Designing a minibinder for a Paragonimus AD domain-containing protein

The target is an AD domain-containing protein from Paragonimus, possibly just one domain of it.

Target sequence: MFVHLVESFLSASAMLDRQQSALISLINKRVKFFCQYDRCFEGFVYTVDPNSGNCIIYPDPLEQPNSPLIICGWAIMKTEVIQSELPADVAKVFDRLSNEMLLKHNQNESKYSLSPEAIQARKHKLLDLFRAHQIELSVNEPDVLTVNNVVFINPPYTVESCTGSNIIVLNRVRKLIENLND

Its site includes a strand bearing Leu69 and Ile70, a helical face around Leu97 and Met101, and a patch around Arg39 and Trp74. The binder has 68 residues.

Starting binder: SLEEYRSKNFGPAVALAELFGGVRVVDDGDEDFIITAEELLSELDDDYTDEEAEAAFNRLVRRRSRRR

Backbone model:
Amino acid sequence: MFVHLVESFLSASAMLDRQQSALISLINKRVKFFCQYDRCFEGFVYTVDPNSGNCIIYPDPLEQPNSPLIICGWAIMKTEVIQSELPADVAKVFDRLSNEMLLKHNQNESKYSLSPEAIQARKHKLLDLFRAHQIELSVNEPDVLTVNNVVFINPPYTVESCTGSNIIVLNRVRKLIENLND
Amino acid sequence: SLEEYRSKNFGPAVALAELFGGVRVVDDGDEDFIITAEELLSELDDDYTDEEAEAAFNRLVRRRSRRR
Repeated sequence: MFVHLVESFLSASAMLDRQQSALISLINKRVKFFCQYDRCFEGFVYTVDPNSGNCIIYPDPLEQPNSPLIICGWAIMKTEVIQSELPADVAKVFDRLSNEMLLKHNQNESKYSLSPEAIQARKHKLLDLFRAHQIELSVNEPDVLTVNNVVFINPPYTVESCTGSNIIVLNRVRKLIENLND
Repeated sequence: SLEEYRSKNFGPAVALAELFGGVRVVDDGDEDFIITAEELLSELDDDYTDEEAEAAFNRLVRRRSRRR
């Protein structure tokens, strides 16, 4: 009984991985999706959720409105690759979208530590860390920290929230922040 | 990289819903439907992970599919 259940679980997991790998191969291609009720959807595949097989596509990425369409993995009966190459102008749209989503993702991760109290605690830890390394931080309103007006550290005071015009100073600052515990 | 983000991170539904005011969803029914960011966020605690966001999306989609 128990061995049979484990073998069944492993077999199902391996089959799911193959199905998701096949869908992932469609990323950056123009694909026609065949669904039930003779419904078909065609567009450029932006990404695929590896767990569900849900496909995010853009039928008309250069048009306005260019809202995405999410095709549930379990709704897909068949796919047909229409165009294997991603046009350069669509690639630019996808790169911009990915940058916007990456910024949103970083904001969401910051929510776990973003109570006003947690942000202030991290600010104080950062000030103490830099003081210990004899690096002077100044405060720009409102709550932006700076190193000689060359590097700026914005709330929530993470490696990703550092900006600067001097790459040498910027990388040194980021390295110090990477070592910050909590 | 942005390309690495697209290939490794899963859970874009909330981000897309917020960027576009909602996401259009195709399931195995005969009509697609729209899920809003408000609907997705109502399924989540304030400190959700990308995995929790995607799970909430899939639960909501399946719930909506049953009601049609």

All structures and effects on binding here are computed, so treat them as plausible estimates rather than measurements. Each design adds mutations to the template, the best binder so far.

Problem: What do L2S, N9L and V26Y do?

Solution: Predicted affinity decreases. Binder Val26 rests against target Phe41, Leu69 and Ile71. Tyrosine keeps the backbone hydrogen bonds but leaves the latter two for target Cys35, Arg39 and Ala75, and the binder shifts. Binder Leu9 gains contacts around target Ile56, while position 2 stays free. The ring may be too bulky for valine's place.

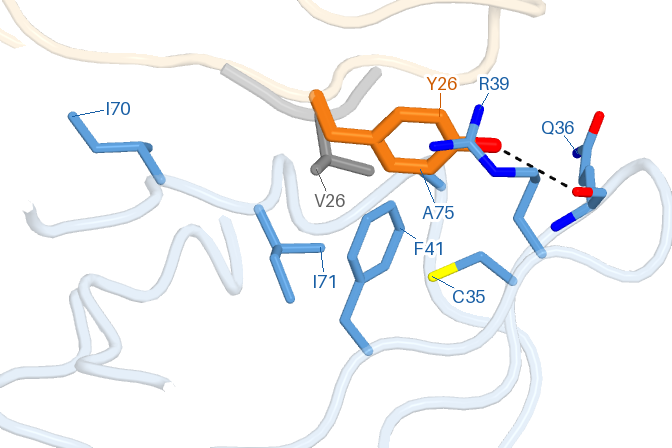
V26Y near target Cys35, Arg39 and Phe41, with the old side chain gray, the new one orange and target residues blue. The close-ups each come from a single predicted structure, whose polar contacts are dashed; the text counts only contacts that most of the models share.

Problem: How does the template respond to Y5S, V25F and D32Y?

Solution: The modelled interface deteriorates sharply, and the binder cannot be placed reliably. Binder Tyr5 loses the ring that lay against target Leu102 and His105, while two marginal positions gain rings. Lost packing or crowding could be responsible.

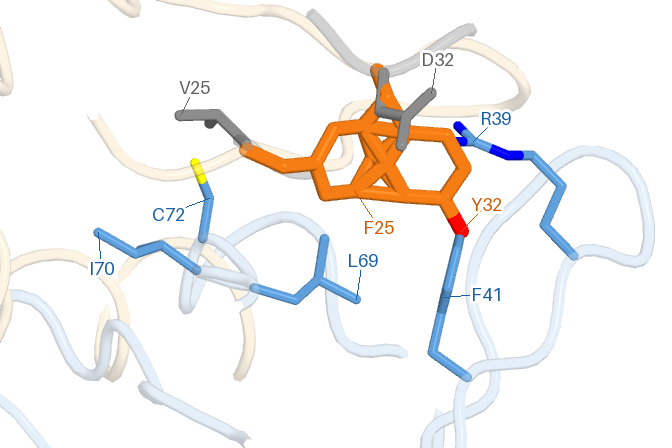
D32Y and V25F, overlaid on the template's pose, near target Arg39, Ile70 and Cys72.

Problem: What follows from D30E, Y48D and N58S?

Solution: They are predicted to be harmless but bring no gain, so the template stays. Binder Glu30 keeps aspartate's charge and contact with target Tyr37, adding a backbone hydrogen bond to target Arg39. Binder Ser58 loses asparagine's hydrogen bond to target Asn54, and position 48 has no lasting contact either way.

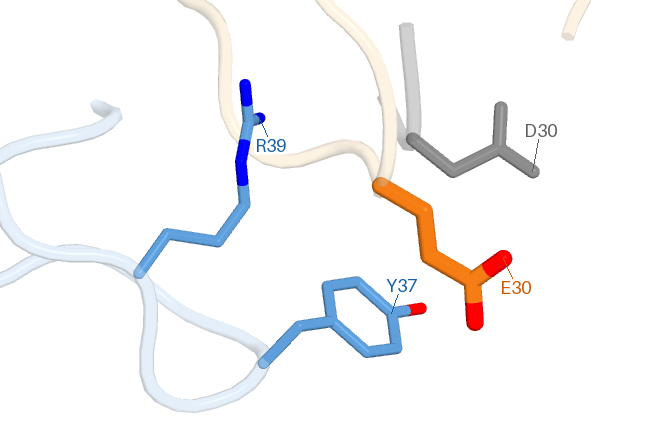
D30E beside target Tyr37 and Arg39.

Problem: What if N58S comes with L2K and S65K?

Solution: The predicted effect is negative. Binder Lys2 newly reaches target Ser98 and Asn99, but the binder moves, the bond to target Asn54 goes, and position 65 no longer grazes target Trp74. Since N58S was tolerated before, the lysines or the combination may be responsible.

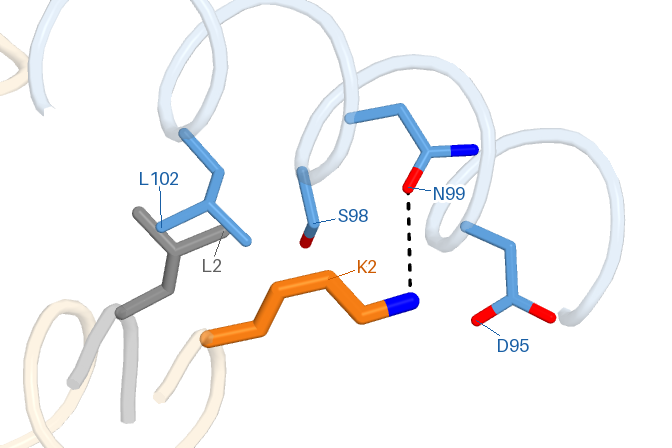
L2K near target Ser98 and Asn99.

Problem: How do L19M, F20L and R24S fare?

Solution: Predicted affinity is essentially unchanged, and the template stays. Binder Met19 settles against target Glu100, while the smaller Leu20 keeps target Pro68 but gives up Ser67 and Leu97. Binder Ser24 loses contact with target Leu69 yet retains the backbone bond to Ile70, which needs no long side chain.

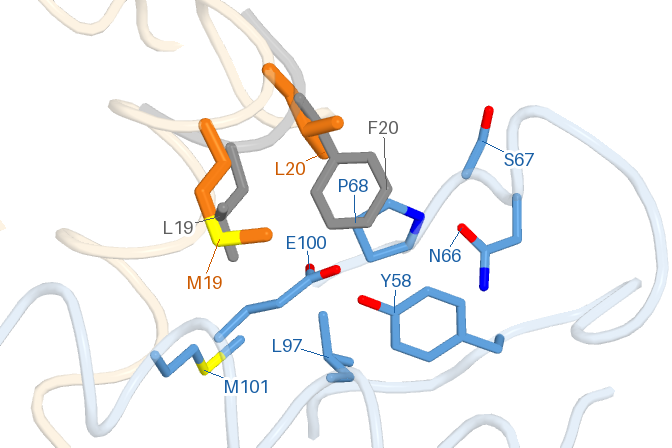
F20L and L19M near target Pro68, Leu97 and Glu100.

Problem: What happens with R6I, V23W and R24K?

Solution: They are predicted to destabilize the complex greatly. Binder Lys24 keeps arginine's contacts, and position 6 has no stable partner before or after. Binder Trp23 adds target Ile56 to valine's contact with Ile70, but the pose changes, perhaps to accommodate the large ring.

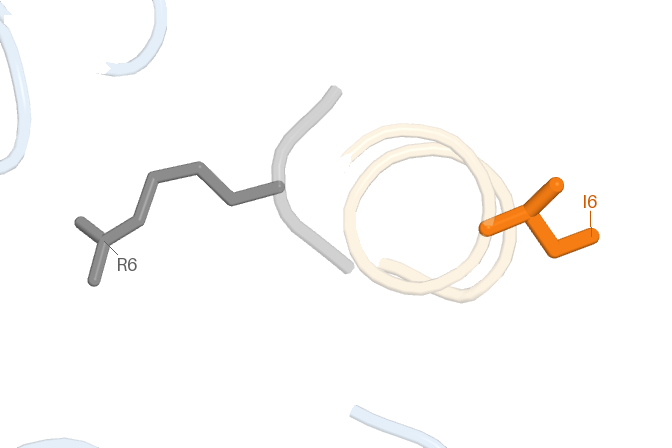
R6I, with the template overlaid on the new pose and no target residue close enough to draw.

Problem: Where do F20W, V26F and D30E lead?

Solution: Predicted affinity decreases steeply. Binder Trp20 trades target Leu97 for Asn66. Binder Phe26, like tyrosine earlier, abandons target Leu69 and Ile71 for Cys35, Arg39 and Ala75. D30E was tolerated before, so suspicion falls on the enlarged side chains at 20 and 26.

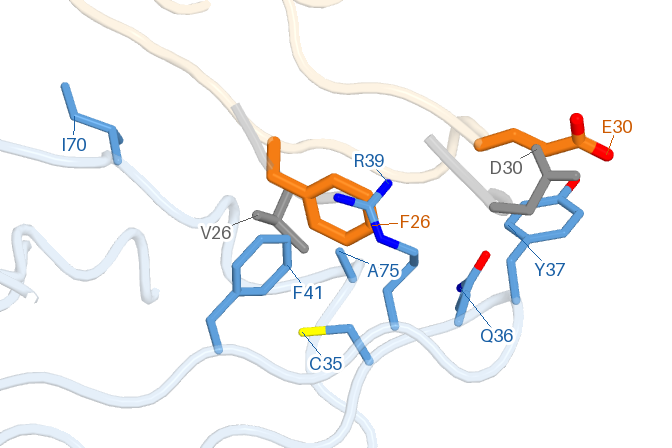
V26F and D30E near target Cys35, Tyr37, Arg39 and Phe41.

Problem: What is the effect of R6I, D28M and E31Q?

Solution: This design is predicted to be harmful to binding. Binder Met28 keeps aspartate's contact with target Trp74 and adds Gln36 and Ala75, while contacts at positions 6 and 31 stay negligible. The contacts do not explain the decline.

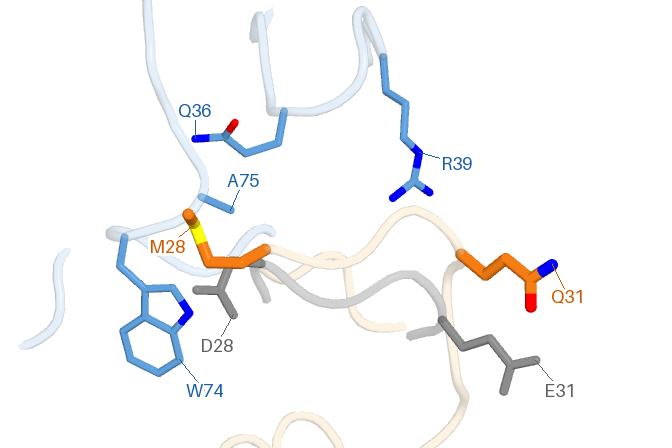
D28M and E31Q near target Gln36, Arg39, Trp74 and Ala75.

Problem: What comes of F10V, F20Y and E31D?

Solution: The modelled interface improves, and all three mutations enter the template. Binder Tyr20 stays on target Pro68 and gains a hydrogen bond to Tyr58, plausibly through its added hydroxyl. Binder Val10 meets target Pro50, where phenylalanine had no regular partner, and neighboring binder Gly11 and Pro12 engage target Asp49. Binder Asp31 remains peripheral. Either set of new contacts could account for the gain.

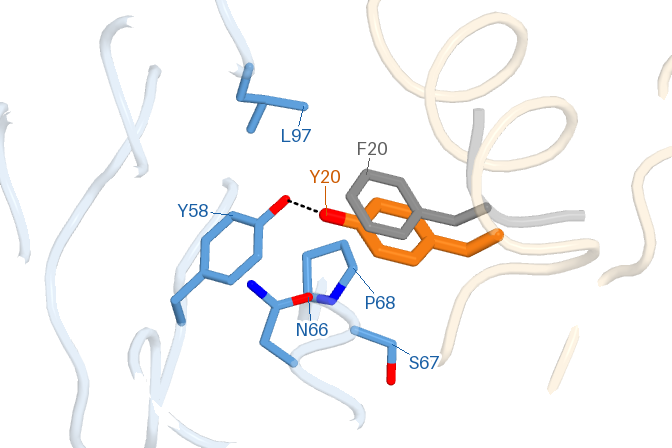
F20Y near target Tyr58, Pro68 and Leu97.

Problem: How does this template take R6F, D50R and V61K?

Solution: The mutations are predicted to destabilize the complex. In this template, binder Arg6 hydrogen-bonds to target Asn28 and the Tyr46 backbone. Phenylalanine's side chain cannot, and lies on target Met101 in a shifted pose. Binder position 50 exchanges a hydrogen bond to target His105 for contact with Ser52 and Trp74, while binder Lys61 loses valine's packing against target Cys72 and Trp74.

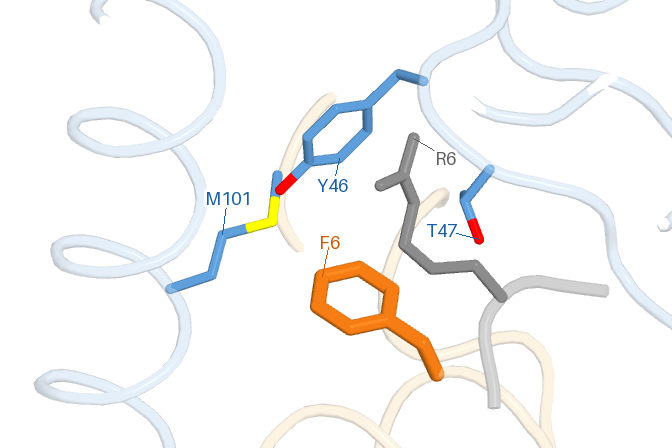
R6F near target Tyr46, Thr47 and Met101, with the template overlaid on the new pose.

Problem: What should we expect from L19K, Y20E and D28I?

Solution: The predicted effect is strongly negative. Binder Glu20 loses target Tyr58 and Pro68, Lys19 loses target Glu100, and Ile28 moves from target Trp74 to Ala75 as the binder repositions. Charged residues are probably poor substitutes for the packing side chains at 19 and 20.

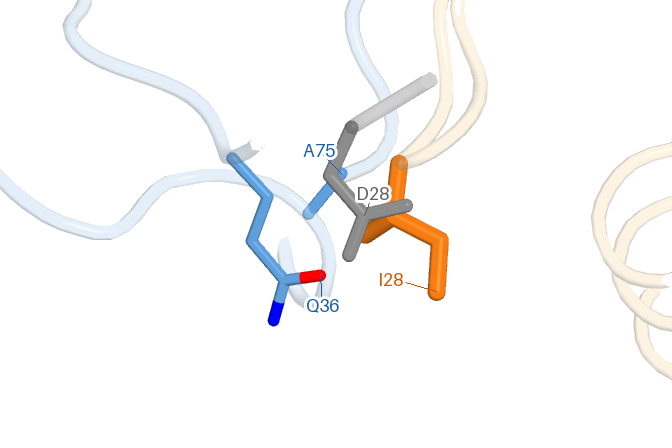
D28I near target Gln36 and Ala75, with the template overlaid on the new pose.

Problem: How do V10F, Y20F and G29D compare with the template?

Solution: The modelled interface deteriorates markedly. Binder Phe20 cannot hydrogen-bond to target Tyr58, and binder Phe10 leaves target Pro50 for Leu102 and His105 while its loop releases target Asp49. Binder Asp29 keeps glycine's backbone bond to target Arg39. This supports the value of the binder's Val10 and Tyr20 pair, though replacing glycine may also cost something.

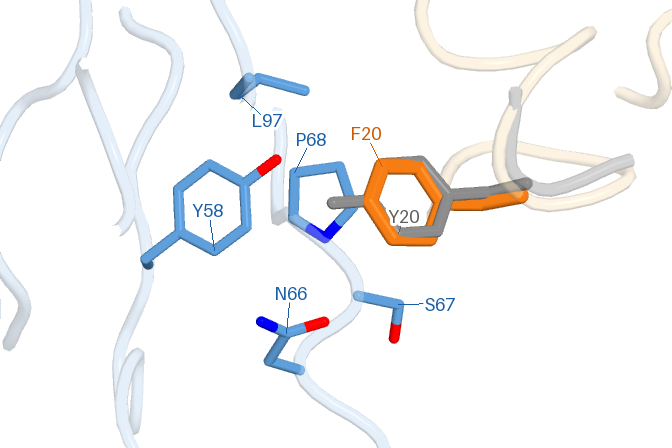
Y20F near target Tyr58, Pro68 and Leu97.

Problem: What do S7G, V10I and F57L change?

Solution: Predicted affinity decreases. Binder Ile10 loses target Pro50, and binder Gly11 loses its bond to target Asp49. Binder Leu57 still touches target Ile70, as phenylalanine did. Binder Gly7 gives up only faint contacts, but glycine may loosen its helix.

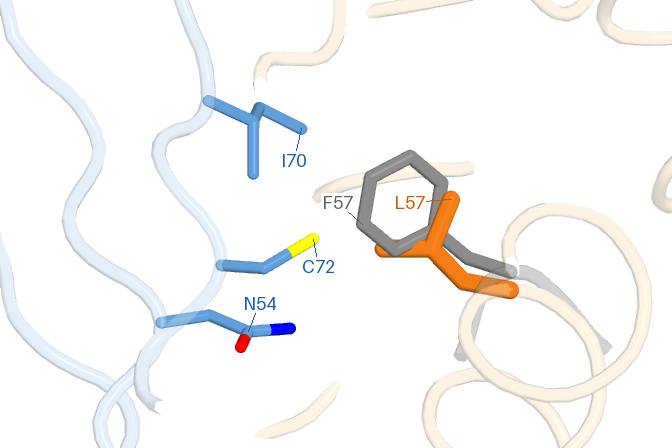
F57L near target Asn54, Ile70 and Cys72.

Problem: What results from L2W, N9P and D45P?

Solution: Predicted affinity increases, and this design becomes the template. In a shifted pose, binder position 2 leaves target Asp95, Ser98 and Asn99 to lay its tryptophan against Gln20, Ile24 and Pro50. Binder Pro9 rests on target Ser98 and Met101, replacing asparagine's glancing contacts, and binder Ser1 and Glu4 gain hydrogen bonds to target Ile24 and Asn28. Binder Pro45, like aspartate, has no lasting contact. A broad ring on a largely nonpolar patch and a stiffer loop may work together.

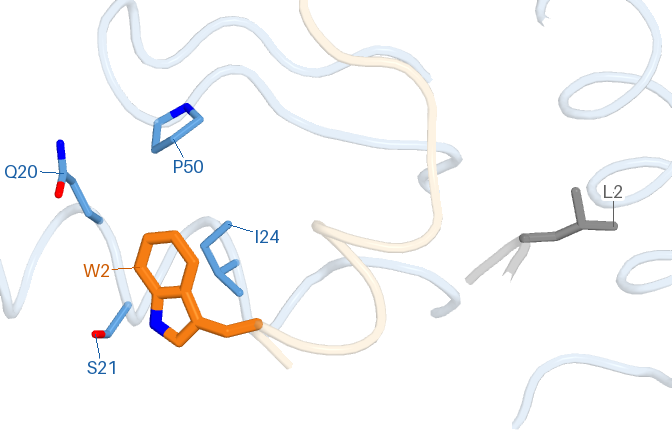
L2W near target Gln20, Ile24 and Pro50, with the previous template overlaid on the new pose.

Problem: How do D27S, D31R and E54I play out?

Solution: The predicted effect is neutral, and they are not kept. Binder Ser27 turns faint contacts into hydrogen bonds with target Arg39 and Trp74, while position 31 still only brushes target Arg39. Binder Ile54 removes a negative charge beside target Asp49 but also loses packing there, so gains and losses may cancel.

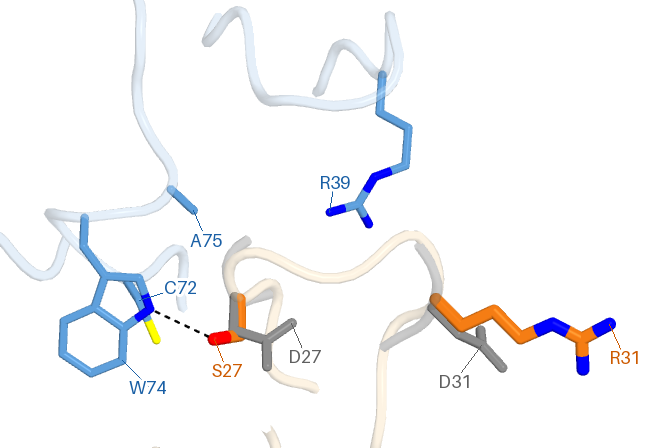
D27S and D31R near target Arg39 and Trp74.

Problem: What happens with R24Y, D28W and N58K?

Solution: They are predicted to be very harmful, leaving no trustworthy pose. In the template, these positions touch target Leu69, Trp74 and Asn54, respectively. The replacements may crowd the interface, but there are no reliable contacts to confirm it.

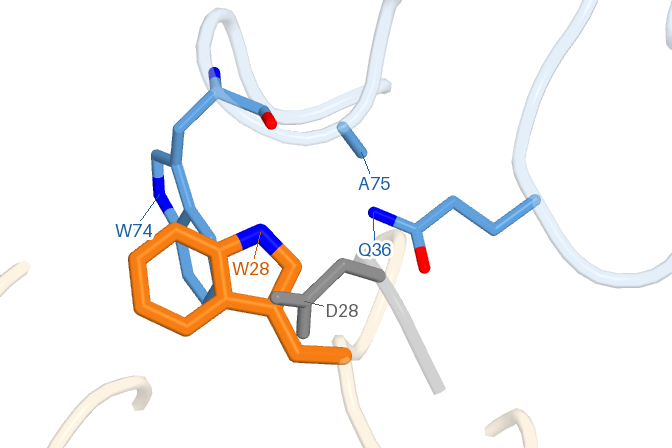
D28W, overlaid on the template's pose, near target Gln36, Trp74 and Ala75.

The best design overall carries L2W, N9P, F10V, F20Y, E31D and D45P. Its interface is confidently modelled and predicted to be far better than the starting one.

Final binder: SWEEYRSKPVGPAVALAELYGGVRVVDDGDDDFIITAEELLSELPDDYTDEEAEAAFNRLVRRRSRRR

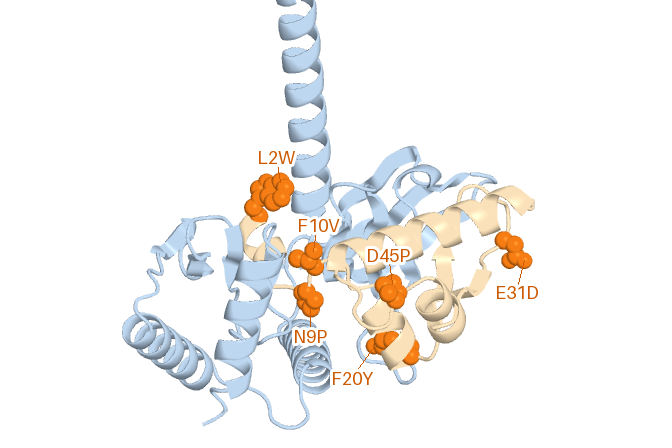
The final complex, with the target pale blue, the binder pale orange and side chains that differ from the start as orange spheres.

The predictions favor a binder strand whose positions 24 and 26 pair with the backbone of target Ile70 and Cys72, with compact valines at 23 and 26. Around it, nonpolar binder Pro12, Ala15 and Leu16 cover target Ile56, Leu97 and Met101, while binder Phe57 and Val61 meet target Ile70 and Trp74.

They also favor tyrosine at binder position 20, offering a ring to target Pro68 and a hydrogen bond to Tyr58, although leucine was tolerated in place of phenylalanine. Near the binder's amino terminus, they favor a large aromatic at 2 for target Ile24 and Pro50, proline at 9 and valine at 10. These preferences are inferred from grouped mutations. On the same evidence, avoid aromatics at binder positions 23 to 26, charge at 20, and large hydrophobic replacements for binder Asp28, even where they add contacts.